Designing a minibinder against a YbaB/EbfC family nucleoid-associated protein

The site on this target, a protein from Actinomycetota, is a long, mostly helical surface where alanines and larger nonpolar side chains lie beside glutamines and arginines. A binder has to cover the greasy stretches while leaving the polar groups with partners or access to water. All structures and outcomes here are computed, and no experiment backs any statement about binding.

Target sequence: MAELDLQGLRAYAEEMLAAANKVQSRAQEFRAEVQAVRAAAKSPDGHVTVTVGHNGKLVKLQLDPRIYRKPDSARLAQTIIETIERATVEAHKQVTEVSARYAPGVDISSHLAGKGQSGQLGEFIYDQMAKADQALQDYRKAGD

Starting binder, 67 residues: LEFFISILKNLLDQAQKYFDEMTKLAKSPKEKKAVASIRKIVVSHFDGIIAELEKDAAELAGDDDNN

Backbone model:
């Protein structure tokens, strides 16, 4: 006879809540890593160095005193613009690398669309998140 | 952040189906209330986290552009 299992119901709920908290924690870590991205670029003549954040906003601008030897404000302005563009490309690349670390080919949505028993679904989700963390660490050590 | 939001929405979908079945199995008014109370706790928690992550995703995409 099929009957409601209140203990199983509560266990399922606890596992779902724990799974949601784990996903939230990983998402917060991802956000923090993206916000920490800084990318720098230097102009070919070495006179301009820029640093930008994850979105390309200028964080730091350094000008070499050699720019005063032959003053050319139009060229300097163009050099700064070009250097910012290069730094922004590098920042985008770094954000992409962060994203790859947090989503390394794990399809948790597909696994959760499968069958689930009330007490074991949360453990499955935690296991998949742990495997994603391990794979990301292995990838980082192995790759460049 | 969209990857994490997608995971949460799929988990919530699956949980809703599970709670639908538990509601069908509940025979007494006490059992029906227990299922509804637990369902509300889980759904509210998921909805809260999803809303937070959607806000974070919007801020990450646009916040530094405006400030």
């Amino acid at each position: 006879m099929a009957e409601l299992d209140l203990q199983g119901l509560r266990a399922y709920a606890e596992e779902m809540l724990a799974a949601a908290n784990k996903v939230q924690s990983r998402a917060q870590e991802f956000r923090a890593e993206v916000q920490a991205v800084r990318a720098a670029a230097k102009s070919p003549d070495g006179h301009v160095t820029v640093t930008v954040g994850h979105n390309g906003k200028l964080v730091k601008l350094q000008l070499d005193p050699r720019i005063y030897r032959k003053p050319d404000s139009a060229r300097l302005a163009q050099t700064i613009i070009e250097t910012i563009e290069r730094a922004t490309v590098e920042a985008h690349k770094q954000v992409t690398e962060v994203s790859a670390r947090y989503a390394p080919g794990v399809d948790i949505s597909s696994h959760l669309a499968g069958k689930g028993q009330s007490g074991q679904l949360g453990e499955f989700i935690y296991d998949q998140m742990a495997k994603a963390d391990q794979a990301l660490q292995d990838y980082r050590k192995a790759g460049d | 952040l969209e990857f994490f939001i997608s995971i949460l929405k799929n988990l919530l979908d699956q949980a809703q189906k599970y709670f639908d079945e538990m509601t069908k199995l509940a025979k007494s008014p006490k059992e029906k209330k227990a299922v509804a109370s637990i369902r509300k706790i889980v759904v509210s928690h998921f909805d809260g986290i999803i809303a937070e992550l959607e806000k974070d995703a919007a801020e990450l995409a646009g916040d530094d552009d405006n400030n």

The binder lays two helices along the site. Each trial makes substitutions in the parent sequence, meaning the best design so far, and is compared with it. Target residues are marked as the target's, and all others belong to the binder.

Trial 1. With A15I and D64L, the binder is predicted to bind about as well as the parent sequence. Isoleucine at 15 rests against target M16, which alanine only grazed, while L64 in the tail finds no lasting partner. Elsewhere, contacts with target A2 and L4 are lost, possibly cancelling any gain. Neither substitution is kept.

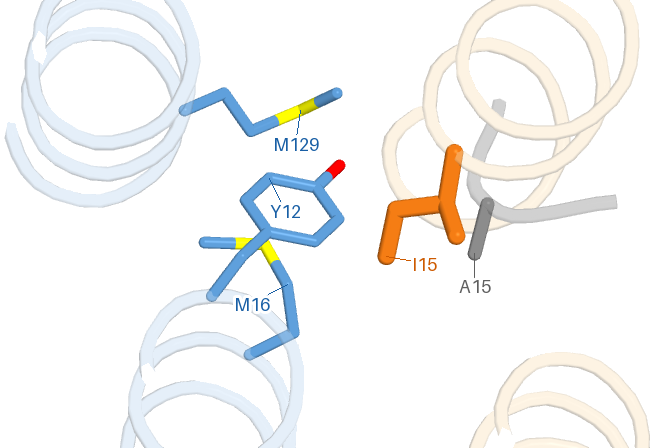
A15I beside target Y12, M16 and M129, with the old side chain in gray, the new one in orange and target residues in blue. Here and below, any dashes link polar atoms that lie close in one sampled model; only those that persist from model to model count as bonds in the text.

Trial 2. N10D, L11F and F19M are computed to be unfavorable together. F11 extends beyond target M16 to Q128 and M129, M19 adds target Y12 to its contact with L9, and position 10 stays off the interface. On the second helix, however, V42 leaves target L17 and E52 loses its hydrogen bond to target Q28. The larger ring may disturb how the binder sits, and the parent sequence stays.

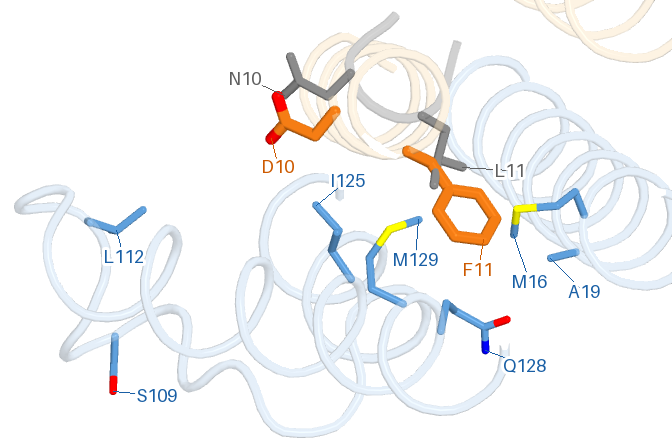
L11F and N10D, with target residues including M16, I125, Q128 and M129.

Trial 3. L1M, I7T and L25I give a design that is expected to be a far stronger binder. M1 covers target A27 and F30 as leucine did, and T7, like isoleucine, only brushes target V23. I25 keeps target L4 and trades A2 for E3. These small shifts do not explain so large a gain, and no single substitution can be credited. All three enter the parent sequence.

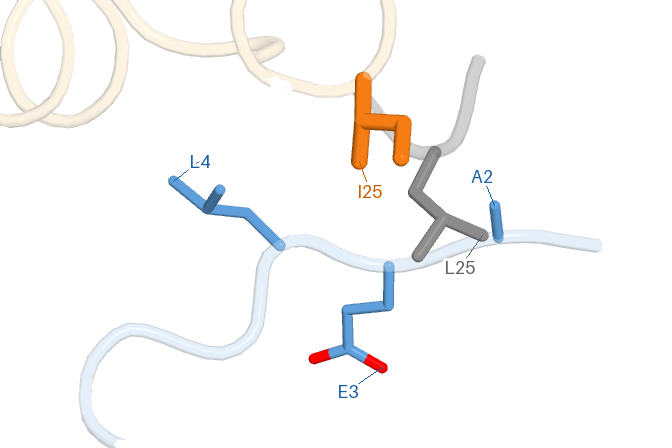
L25I next to target A2, E3 and L4.

Trial 4. The variant with M22F, L53K and L60I is less likely to bind, by the model. F22 gives up target L4 for Y12 and Y139, and nearby I25 loses target L4 too. I60 keeps the backbone hydrogen bond to target H54 but no longer lies against that side chain or target V34. K53 adds a hydrogen bond to target Q28, yet new polar contacts seem not to repay looser packing at both ends of the site. The set is dropped.

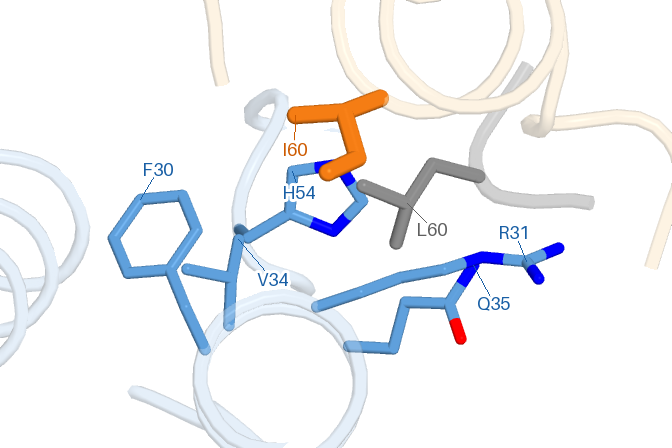
L60I among target F30, R31, V34, Q35 and H54.

Trial 5. F19I, I38L and D64G leave predicted binding essentially unchanged. The smaller I19 hardly reaches target L9, while L38 holds that residue and adds target R10, and V35 also settles against it. Position 64 has no stable contact before or after. The binder appears able to share the coverage of target L9 among several side chains, but the parent sequence is retained.

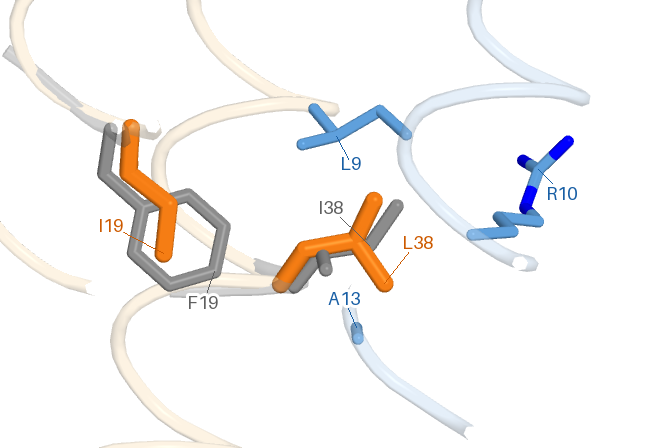
I38L and F19I near target L9, R10 and A13, with the old binder laid onto the new pose.

Trial 6. H45N, I49G and L53F make a design that is inferior by the score. N45 still touches target L17 but lacks the histidine's hydrogen bond to target N21. Glycine at 49 uncovers target A20 and Q24, and is also a poor helix former. F53 spreads from target A27 onto V23 and Q24, while E52 loses its hydrogen bonds to target Q24 and Q28. The added ring apparently cannot make up for these losses, and nothing is carried forward.

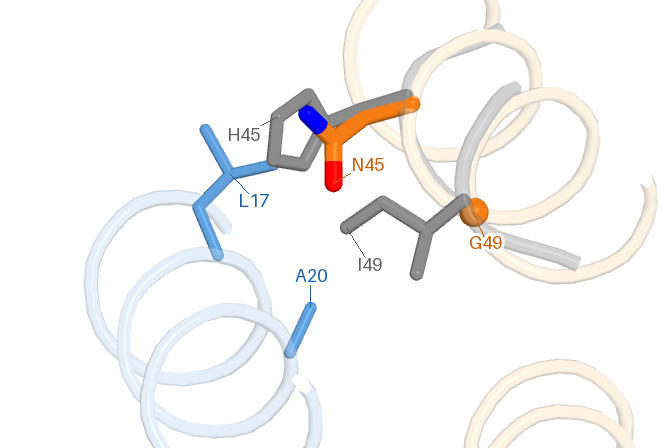
H45N and I49G by target L17 and A20, with the old binder laid onto the new pose.

Trial 7. With Y18I and D56Y, the design is predicted to bind better. I18 keeps target Y12 and releases L9, while A15, A34 and V35 gain contacts with target Y12, L6 and L9 respectively. Y56 gives up the aspartate's salt bridge to target R31 and instead lies against both R31 and Q28. A flat ring suits the carbon stems of these long polar side chains, although the gain could come from either substitution. Both join the parent sequence.

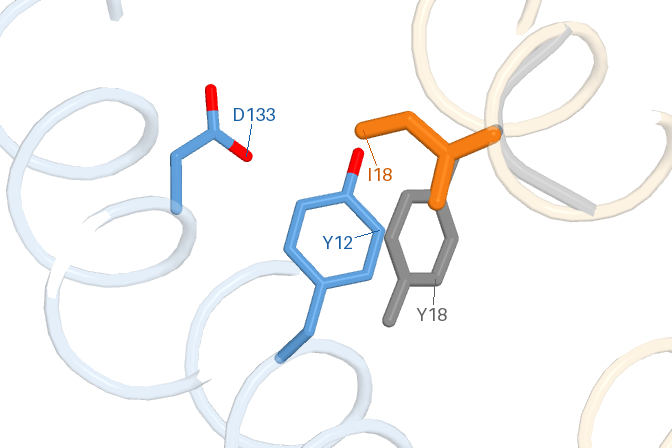
Y18I with target Y12 and D133, the old binder laid onto the new pose.

Trial 8. I49M and Y56E are expected to yield a weaker binder. M49 keeps target A20 and Q24 and adds N21. E56 restores a salt bridge to target R31 but leaves Q28, and the hydrogen bonds from E52 and E59 to the target's glutamines disappear. This fits a preference for tyrosine over an acid at 56, though the methionine may share the blame. The parent sequence stands.

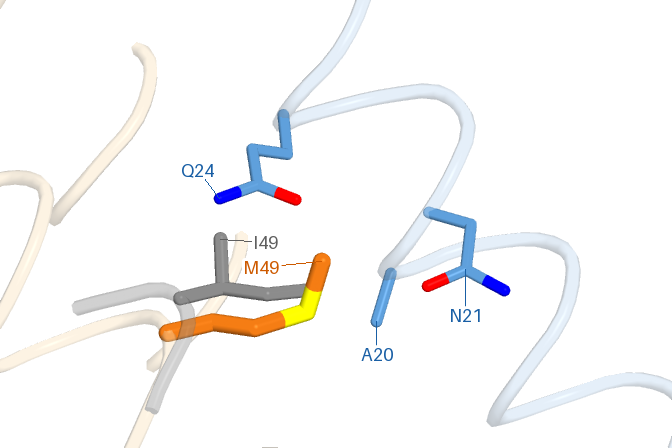
I49M against target A20, N21 and Q24.

Trial 9. The pair I25L and V42W is computed to be strongly unfavorable. Valine at 42 fits against target A13 and L17, whereas tryptophan hydrogen-bonds to the backbone of target A13 and swaps L17 for M16. L25 moves from target A2 and L4 to Y139, and M22 and E31 lose target L4 as well. The bulky ring may wedge the helices apart, but this trial also undoes an earlier change at 25, so the cause is uncertain. Both are discarded.

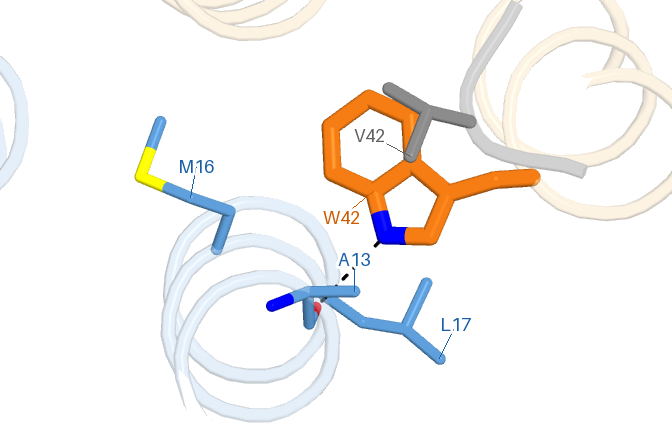
V42W facing target A13, M16 and L17.

Trial 10. With V35L and E52P, the design is far less likely to bind, by the model. L35 keeps target L9 but loses L4. P52 makes neither of the glutamate's hydrogen bonds to target Q24 and Q28, and V42 and Y56 lose contacts on either side of it. Proline lacks the amide hydrogen that a helix needs, which makes it the likelier cause. The parent sequence is unchanged.

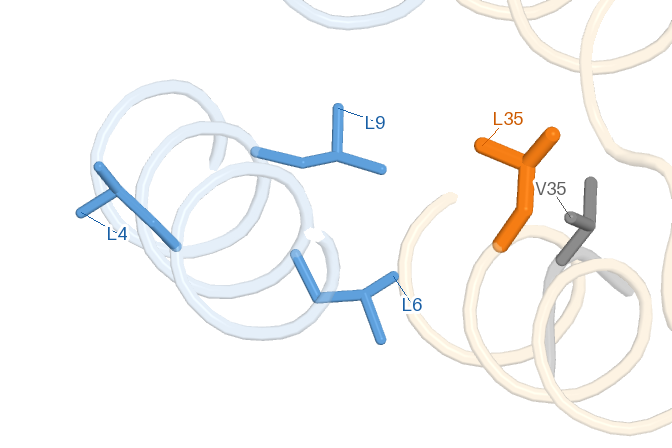
V35L near target L4, L6 and L9.

Trial 11. A34R and E59L produce a variant that is predicted to bind worse. Arginine at 34 touches target L6 just as alanine did. Leucine at 59 cannot reproduce the salt bridge to target R31 or the hydrogen bond to target Q35, and finds no packing in exchange. Losing those polar pairings is the simplest explanation, and neither substitution is adopted.

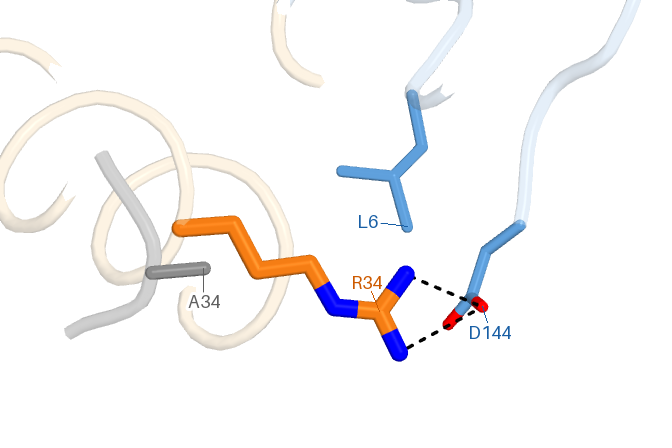
A34R with target L6 and D144.

Trial 12. I18K and I41F are computed to be roughly neutral. K18 lies against target Y12 as isoleucine did, presumably using its carbon chain while the charge stays in water. F41 makes fuller contact with target L17, to no evident benefit. Both positions behave like a tolerant rim of the interface, and the parent sequence stays.

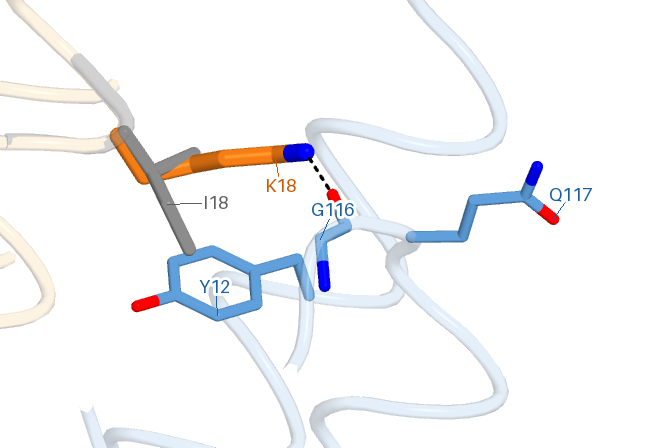
I18K by target Y12, G116 and Q117, with the old binder laid onto the new pose.

Trial 13. The design with A34I, V42N and L53N is far inferior by the score. I34 keeps target L6. N42 hydrogen-bonds to the backbone of target A13 and still touches L17, while N53 leaves target A27 for a hydrogen bond to Q24. M22 and E31 lose target L4, and E52 loses target Q28. Polar amides probably pay more for shedding water at these nonpolar spots than their hydrogen bonds return. The variant is set aside.

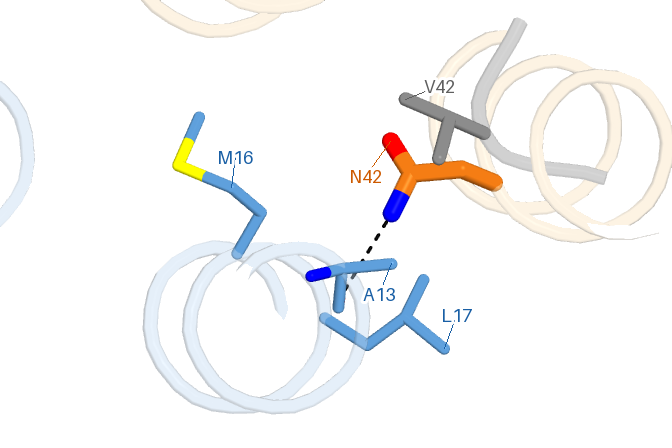
V42N opposite target A13, M16 and L17.

Trial 14. F4V, A15F and E52Y are expected to make a far weaker binder. The model cannot place this variant with confidence, so its contacts are unknown. In the parent sequence, F4 nests among target V23, R26, A27, F30, Y102 and L121, a pocket that valine is probably too small to fill. Rings in place of A15, by target Y12, and E52, by target Q24 and Q28, could add to the damage. None is kept.

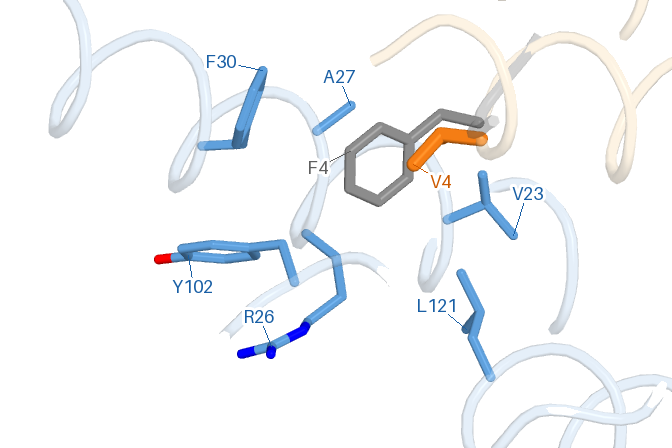
F4V among target V23, R26, A27, F30, Y102 and L121, with the variant laid onto the earlier design's pose.

Trial 15. With L8F and E52D, the design is predicted to bind much worse. F8 meets target A20 and V23 as leucine did, but F4, L11 and A15 lose target V23, M16 and Y12 respectively, as though the ring props the first helix away. The shorter D52 reaches target Q24 but not Q28, which now accepts or donates a hydrogen bond with Y56. Either substitution could be responsible, and the parent sequence is retained.

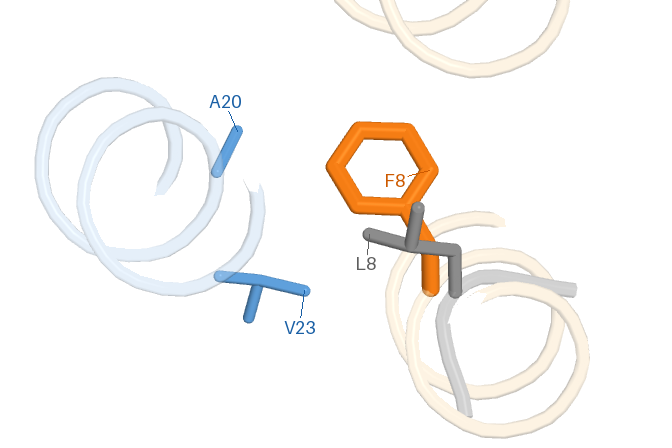
L8F against target A20 and V23.

Trial 16. V35L and I38V come out about level with the parent sequence by the score. Both new side chains keep target L9, though L35 loses target L4 and V38 loses target R10. Modest aliphatic swaps seem acceptable here, which points further toward proline as the problem in trial 10. The pair is not carried forward.

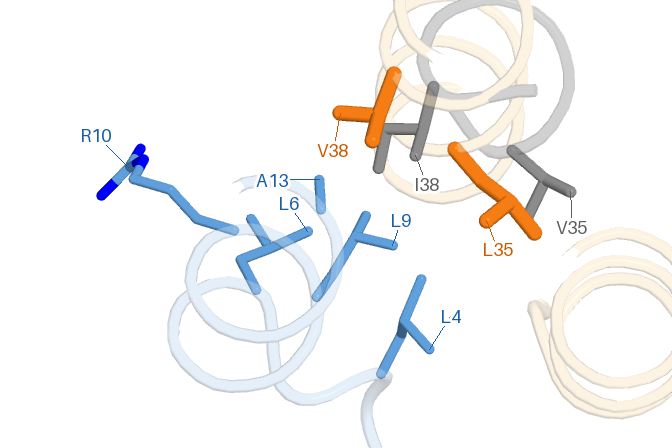
I38V and V35L around target L4, L6, L9, R10 and A13.

Trial 17. With Q14R, I41R and F46Y, the design is about as likely to bind as before, by the model. R14 touches target M129 and forms a salt bridge with target D133, and R41 forms another with target E14. Y46 keeps target M16 and A20 and adds a hydrogen bond to the backbone of target M16. These polar contacts may only replace interactions with water, and the parent sequence stays.

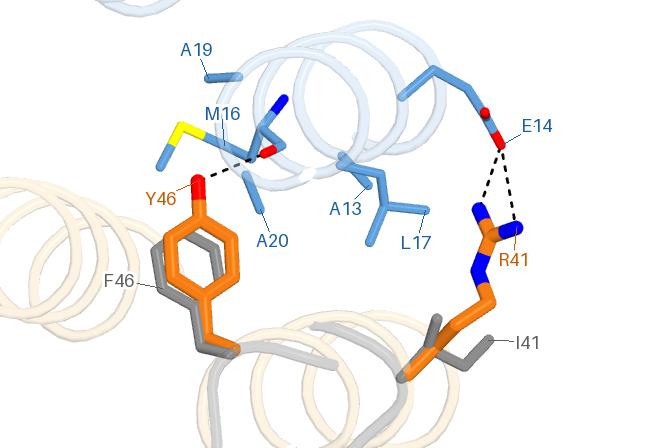
F46Y and I41R with target residues including E14, M16, L17 and A20.

Trial 18. The combination of F19D, A26L and L60I is computed to be unfavorable. D19 abandons target L9, and L26 merely skims target D5 where alanine skimmed L4. M22 and E31 lose target L4, and E31 ends up near the like charge of target D5. I60 touches target F30 and V34 but loses R31 and the backbone hydrogen bond to target H54. Both an acid beside the leucine patch and a poorer fit at 60 are plausible causes, and the set is dropped.

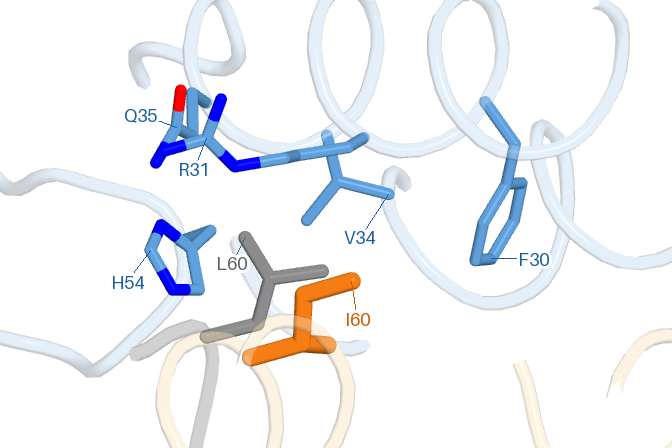
L60I near target F30, R31, V34, Q35 and H54.

Trial 19. M1D, F4W and E59R give a design that is far less likely to bind, by the model. D1 no longer covers target A27 and F30, and W4 keeps most of its pocket but loses target L121. R59 makes no stable contact, putting a positive charge where glutamate paired with target R31. The whole binder shifts, losing contacts with target Q28 and V34, and the blame cannot be divided. None of these is adopted.

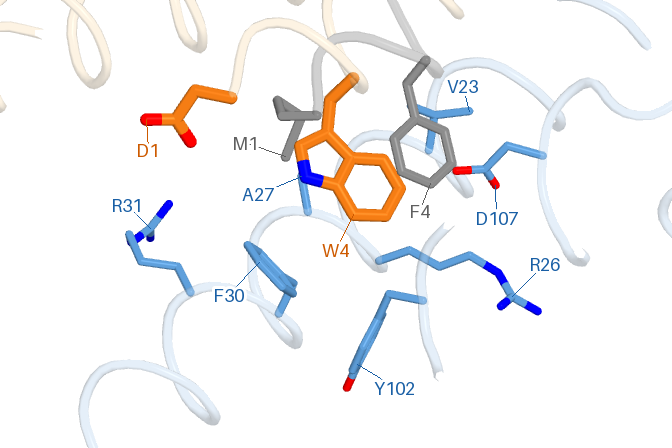
F4W and M1D with target residues including V23, A27, F30 and Y102.

The best design is the one from trial 7, which carries L1M, I7T, Y18I, L25I and D56Y. It is predicted to bind far better than the starting binder, with a confidently modelled interface.

Final sequence: MEFFISTLKNLLDQAQKIFDEMTKIAKSPKEKKAVASIRKIVVSHFDGIIAELEKYAAELAGDDDNN

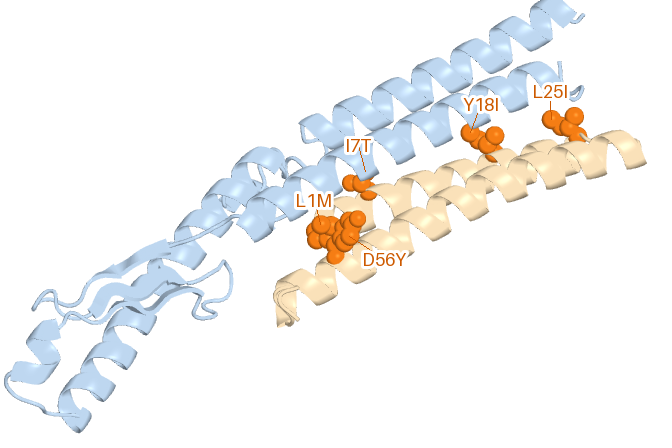
The final complex, with the target in pale blue, the binder in pale orange and side chains that differ from the start as orange spheres.

Because substitutions came in groups, the preferences at single positions are inferences. The predictions favor a continuous nonpolar stripe of well-fitted side chains. On the first helix, that means phenylalanine at 4 in the pocket by target F30 and Y102, with methionine at 1 beside it and leucines at 8 and 11. Around target L4 and L9, they favor M22, I25 and aliphatic residues at 35 and 38. On the second helix, they favor a compact valine at 42, an aromatic ring at 46, and I49, L53 and L60 as packing residues.

The favored polar contacts run along the target's amides and arginine: H45 to target N21, E52 to target Q24 and Q28, and E59 to target R31 and Q35, with Y56 lying over target Q28 and R31. Positions 14, 18, 41 and 64 appear permissive, and extra salt bridges at the rim bring no computed gain.

The predictions argue against resizing F4, placing larger rings at 8 or 42, and putting asparagine or aspartate on the nonpolar stripe. They also disfavor glycine or proline within the second helix and the loss of either glutamate at 52 or 59.